Scientist: The target is leucine-rich repeat-containing protein 51 from Microcebus murinus.

Its sequence is: MSRRDYMNTLVQEPPLDYSFRSIHIIPDLVSEDPRPGLRPLRHSKSGKSLTQSLWLNNNVLNDLEHFNEVVSQLLAYPQNLAWIDLSFNDLTSIDPVLTTFCNLSVIYLHGNSIHRLSEVNKLAVLPRLRSLTLHGNPMEEEKGYRVCLPGSVEMPHGPPS

The starting minibinder is: MEEEKELIYKDADGNEVAKQRVTLEEAKVKKEKFKKYPEYYSRIYSEQEIQNTLDSLEELINQ

Every structure and binding outcome here comes from computation, not from experiment.

What happens in the first round, with Glu26Phe in the binder's first helix?

Colleague: It ranks lower than the starting design, which remains the running best. An acidic side chain becomes a large aromatic one, but neither version is placed reliably on the target, so no contacts explain the drop.

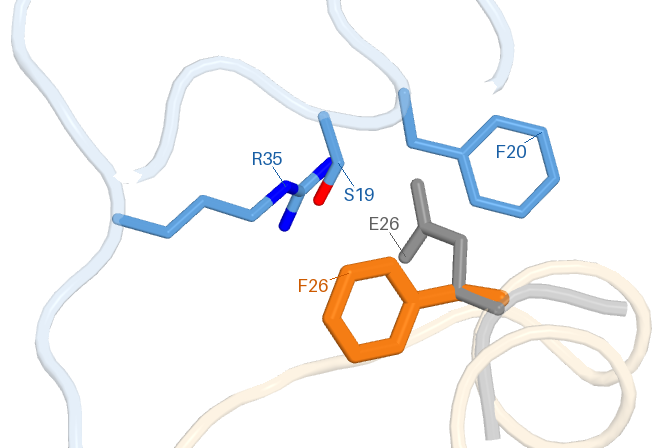
Glu26Phe with target Ser19, Phe20 and Arg35, showing the old side chain in gray, the new one in orange and target residues in blue. Throughout, dashed lines are the polar contacts of just the one model drawn; the text follows the consensus of the predictions, so the two can differ.

Scientist: What about Lys10Ser+Thr53Arg, in the first strand and second helix?

Colleague: The pair is computed to be unfavorable and is dropped. It removes a positive charge from the strand and adds one to the helix. The binding mode stays uncertain, and the two effects can't be separated.

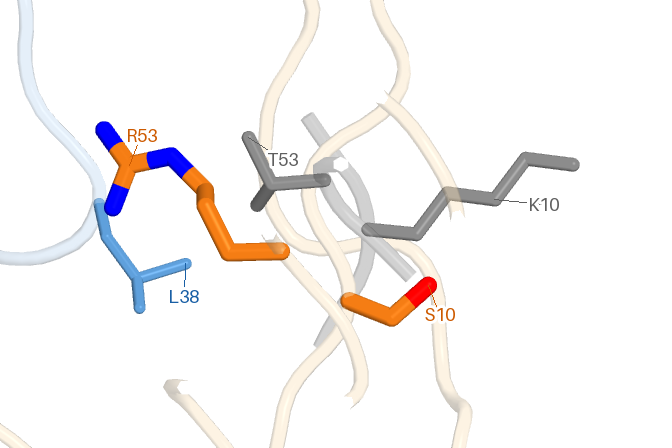
Lys10Ser+Thr53Arg, with target Leu38.

Scientist: And Lys33Ala, in the first helix?

Colleague: That ranks lower than the start too. Trimming lysine to a methyl group removes both reach and charge, but without a dependable complex I can't say which matters.

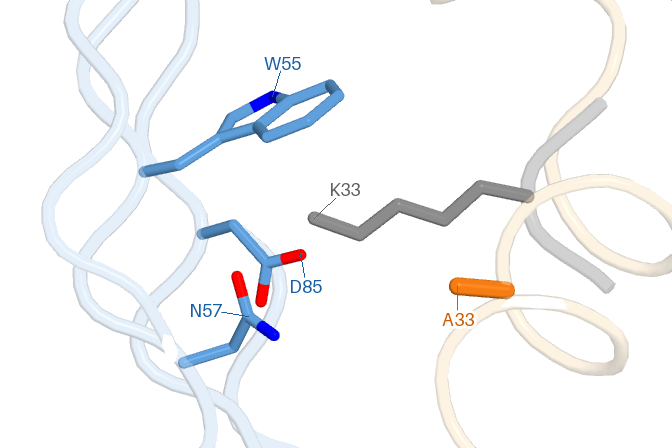
Lys33Ala, with target Trp55, Asn57 and Asp85.

Scientist: How does Lys33Leu do at the same position?

Colleague: It is computed to be unfavorable as well. Leucine supplies the hydrophobic bulk that alanine lacks, so their shared drawback may be the missing amino group. That is tentative, since the docking is still unresolved.

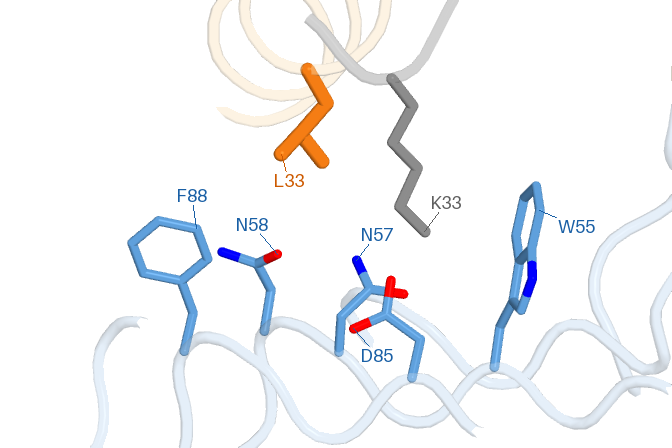
Lys33Leu, with target Trp55, Asn57, Asn58, Asp85 and Phe88.

Scientist: What does Arg43Glu do, in the loop between the binder's helices?

Colleague: The ranking is essentially unchanged. With this charge reversal the binder does take up a definite position, with Glu43 resting against target Gln12. That brings no clear predicted advantage, so the start remains the running best.

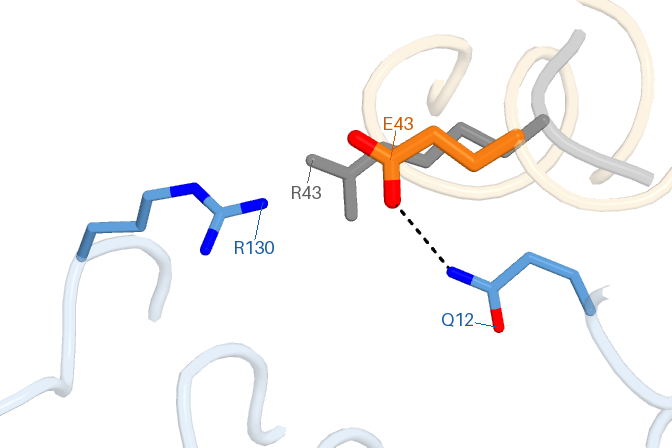
Arg43Glu, with target Gln12 and Arg130.

Scientist: How about Glu39Asp+Tyr45Asp, in the first helix and the loop after it?

Colleague: Together they rank lower. Aspartate generally suits a helix less well than glutamate, and the loop loses an aromatic ring. Either could matter, but there is no trustworthy interface to consult.

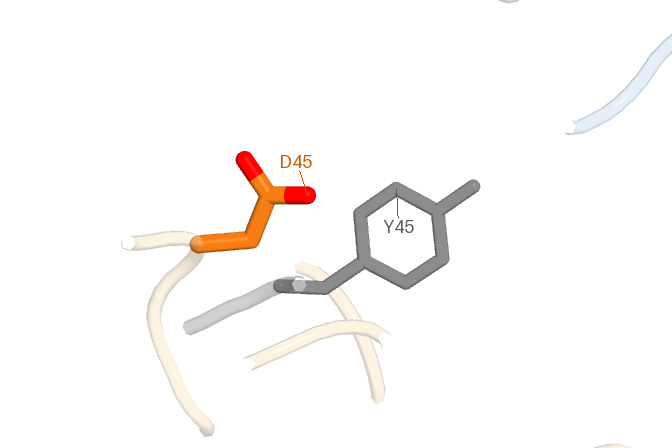
Tyr45Asp, with the old binder laid onto the new pose and no target residue near enough to draw.

Scientist: And Glu26Asp+Glu49Asp, one in each helix?

Colleague: This round is computed to be unfavorable, and the start stays in place. Both side chains keep their charge but shorten by a methylene. Reduced reach or helix stability might be responsible, though the binder's placement is too uncertain to tell.

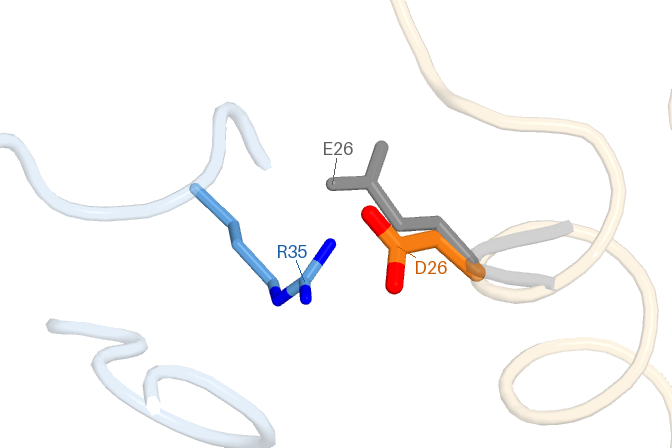
Glu26Asp and target Arg35, with the old binder laid onto the new pose.

Scientist: What comes of Tyr37Phe+Ile44Leu, in the first helix and the following loop?

Colleague: It ranks far higher and becomes the running best. Where the start has no reliable placement, this design has a defined interface. Binder Phe37 lies against target Trp55 and Trp83, both on strands. Binder Leu44 nestles against the target loop at Gln12, Glu13 and Pro14, and makes a backbone hydrogen bond to target Arg39.

Removing tyrosine's hydroxyl plausibly makes the ring easier to bury beside the tryptophans, while leucine's different branching may fit the loop better. The substitutions arrive together, so neither gets the credit alone, and both are carried forward.

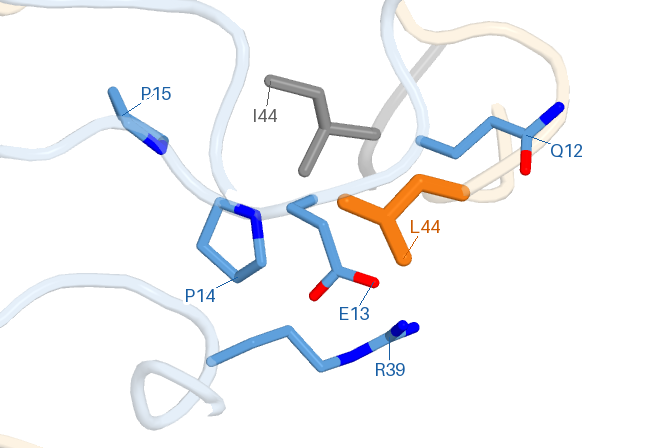
Ile44Leu, with target Gln12, Glu13, Pro14, Pro15 and Arg39.

Scientist: On that design, what is the effect of Lys30Ile, in the first helix?

Colleague: It is computed to be favorable and joins the running best. Binder Lys30 forms a salt bridge with target Asp17, but also sits near the positive charge of target Arg35. Ile30 makes no lasting contact with the target.

Elsewhere, binder Gln20 gains a hydrogen bond to target Arg35, while binder Lys33 and Glu49 lose their close packing on target Asp85 and Leu38, respectively. My inference is that relieving the repulsion around Arg35 outweighs giving up the salt bridge.

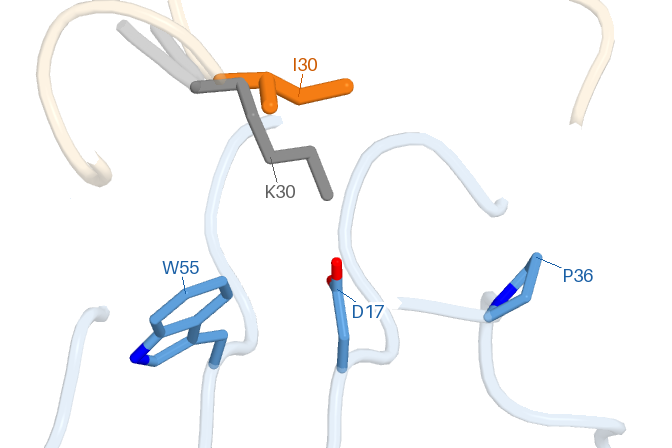
Lys30Ile, with target Asp17, Pro36 and Trp55.

Scientist: What about Ala12Glu, in the loop between the binder's strands?

Colleague: It comes out about level with the running best and isn't kept. Neither side chain steadily touches the target, which may be why the added charge is tolerated. The salt bridge from binder Glu39 to target Arg130 and the packing of binder Leu44 on target Gln12 both disappear, with little effect on the ranking.

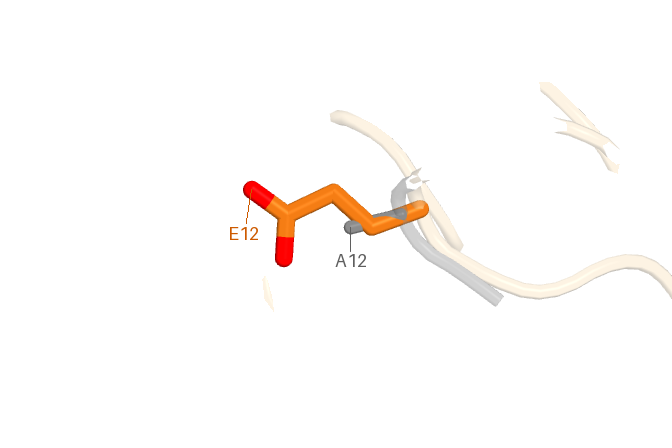
Ala12Glu, with no target residue near enough to draw.

Scientist: How does Lys33Arg fare, back in the first helix?

Colleague: It ranks far lower, so lysine stays. In the running best, Lys33 lies against target Trp55, hydrogen-bonds to target Asn57 and forms a salt bridge with target Asp85. Arginine does all of that too, so its own contacts don't explain the result.

The differences lie elsewhere. Binder Phe37 trades target Trp55 for Tyr108, binder Tyr40 leaves target Val106 and hydrogen-bonds to target Ser53, and binder Glu39 loses target Arg130. Binder Gln20 also gains packing on target Arg35. The bulkier guanidinium group may nudge the helix into a poorer fit.

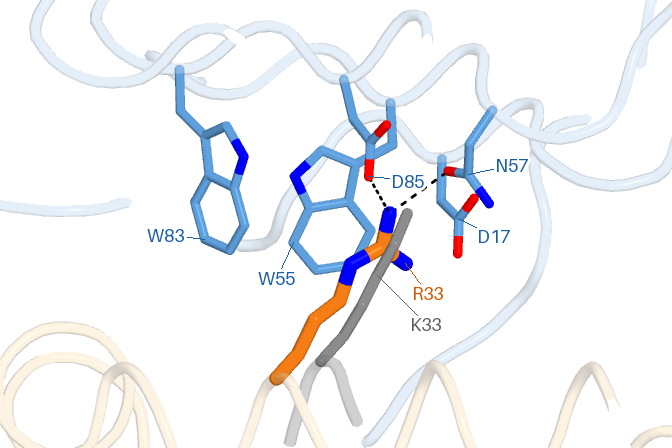
Lys33Arg, with target Asp17, Trp55, Asn57, Trp83 and Asp85.

Scientist: And Lys36Glu, a turn further along that helix?

Colleague: That is computed to be strongly unfavorable and is set aside. Lys36 only grazes target Tyr108 and Glu154, whereas Glu36 hydrogen-bonds to Tyr108. However, binder Phe37 again moves from target Trp55 to Tyr108, and target Arg130 loses both its salt bridge with binder Glu39 and its packing with binder Tyr40.

A negative charge may be unwelcome near target Glu154, or may disturb how the helix sits. The new hydrogen bond apparently can't compensate.

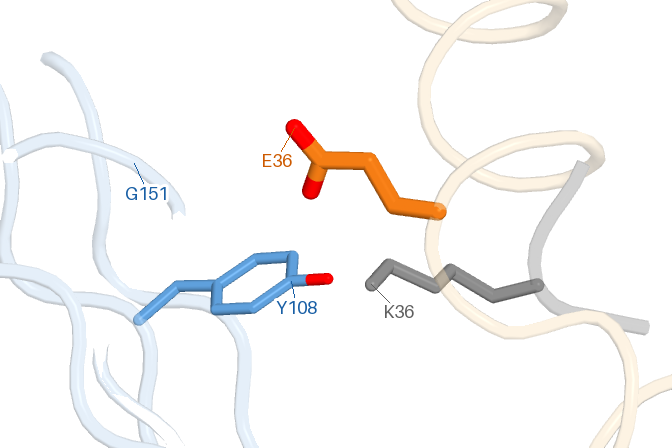
Lys36Glu and target Tyr108 and Gly151, with the old binder laid onto the new pose.

Scientist: What happens with Lys33Arg+Tyr40Phe, both in the first helix?

Colleague: The combination ranks far lower than the running best. Arg33 still touches target Trp55 and hydrogen-bonds to Asn57, but lacks lysine's salt bridge to Asp85. Binder Tyr40 lies among target Met7, Trp83, Val106 and Arg130, whereas Phe40 meets Trp55, Trp83 and Tyr108.

The whole binder shifts, and its Phe34, Phe37 and Glu39 part from target Leu38, Trp55 and Arg130, respectively. Lys33Arg is already costly alone, so this round can't establish what Tyr40Phe contributes.

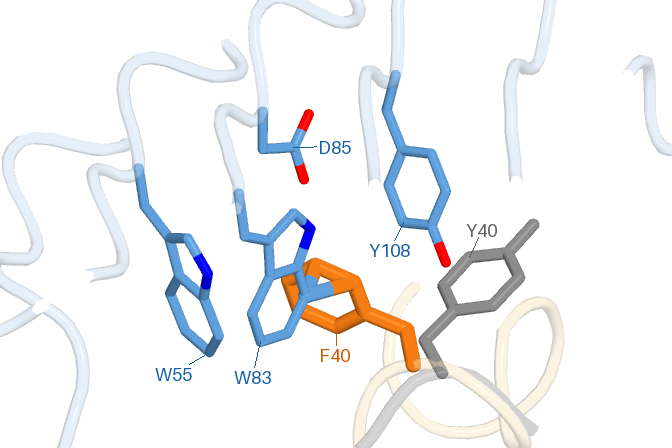
Tyr40Phe and target Trp55, Trp83, Asp85 and Tyr108, with the old binder laid onto the new pose.

Scientist: Then what does Tyr40Phe do by itself?

Colleague: It too is computed to be strongly unfavorable, so tyrosine is retained. The ring still meets target Trp83 and Val106 but no longer reaches Met7 or Arg130. Only the hydroxyl is missing, which suggests that its extra reach or polarity suits this site, although no specific hydrogen bond is evident for it in the running best.

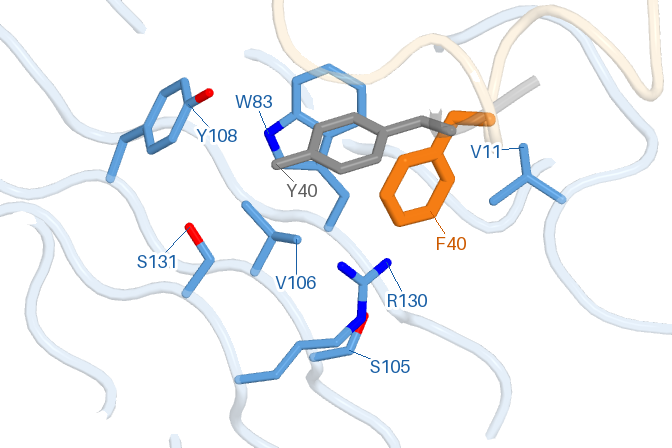
Tyr40Phe, with target Val11, Trp83, Ser105, Val106, Tyr108, Arg130 and Ser131.

Scientist: How about Lys36Glu+Tyr40Phe?

Colleague: This pair also ranks far lower. Lysine's light touch on target Tyr108 and Glu154 gives way to a glutamate with no persistent partner, and of tyrosine's neighbors Phe40 keeps only target Trp83. Each substitution is unfavorable alone, and neither rescues the other.

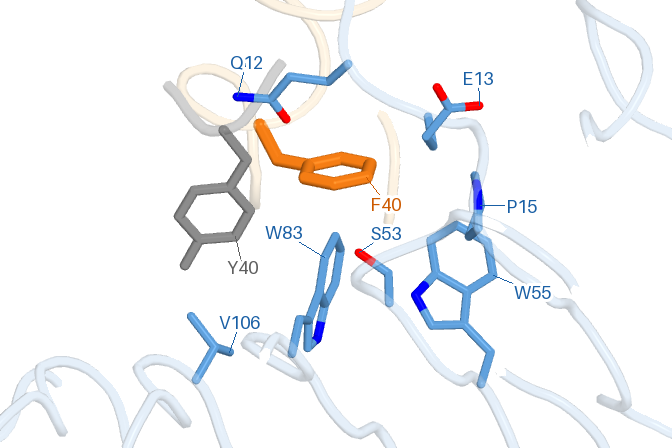
Tyr40Phe, with target Gln12, Glu13, Pro15, Ser53, Trp55, Trp83 and Val106.

Scientist: And Lys33Arg+Lys36Glu?

Colleague: It is computed to be strongly unfavorable, leaving the running best unchanged. Beforehand, binder Lys33 engages target Trp55, Asn57 and Asp85, and binder Lys36 brushes target Tyr108 and Glu154. Afterward the binder can't be placed with confidence, so there are no new contacts to compare. The disturbances seen with each substitution alone may compound.

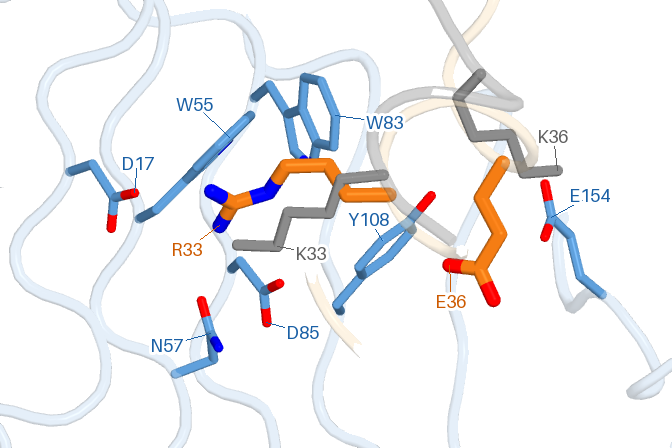
Lys33Arg+Lys36Glu laid onto the earlier design's pose, with target Asp17, Trp55, Asn57, Trp83, Asp85, Tyr108 and Glu154.

Scientist: Which design is the best overall?

Colleague: The one carrying Lys30Ile+Tyr37Phe+Ile44Leu. It ranks far higher than the start, and its interface is predicted with confidence.

Its sequence is: MEEEKELIYKDADGNEVAKQRVTLEEAKVIKEKFKKFPEYYSRLYSEQEIQNTLDSLEELINQ

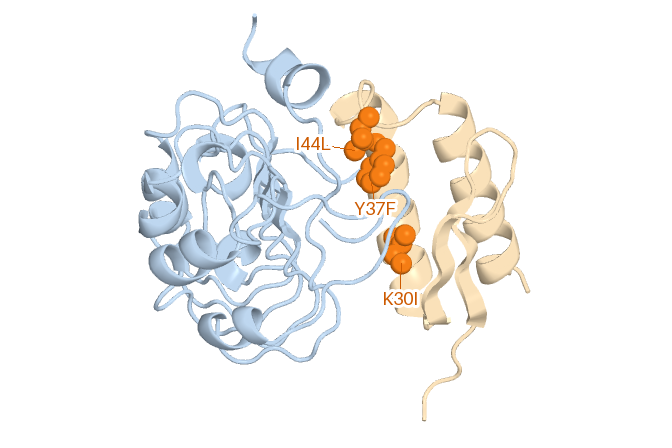
The whole final complex, with the target in pale blue, the binder in pale orange and the side chains from Lys30Ile+Tyr37Phe+Ile44Leu as orange spheres.

Scientist: So what does this target want from a binder?

Colleague: The predictions favor a helix that lays aromatic rings over target Trp55 and Trp83, with charged partners on either side. On the binder, that means phenylalanine at 37, tyrosine at 40, and lysine at 33 to reach target Asn57 and Asp85. Leucine at 44, favored together with Phe37, covers the target loop from Gln12 to Pro14. At 30, uncharged isoleucine is preferred to a lysine close to target Arg35.

Other modelled contacts surround that core, though their individual worth is less certain. Binder Tyr9, Val17, Phe34 and Tyr45 gather hydrophobic surface around target Leu38, and binder Glu25, Glu26 and Val29 cover target Phe20. Binder Glu26, Glu39 and Glu49 pair with target Arg35, Arg130 and Arg39, respectively, while binder Gln20, Tyr41 and Ser42 hydrogen-bond to target Arg35, Ser53 and Asn8.

The predictions argue most strongly against arginine at binder position 33, glutamate at 36 and phenylalanine at 40. Along this face of the helix, they favor keeping both lysines and the tyrosine hydroxyl, since even a conservative substitution can carry a large predicted cost.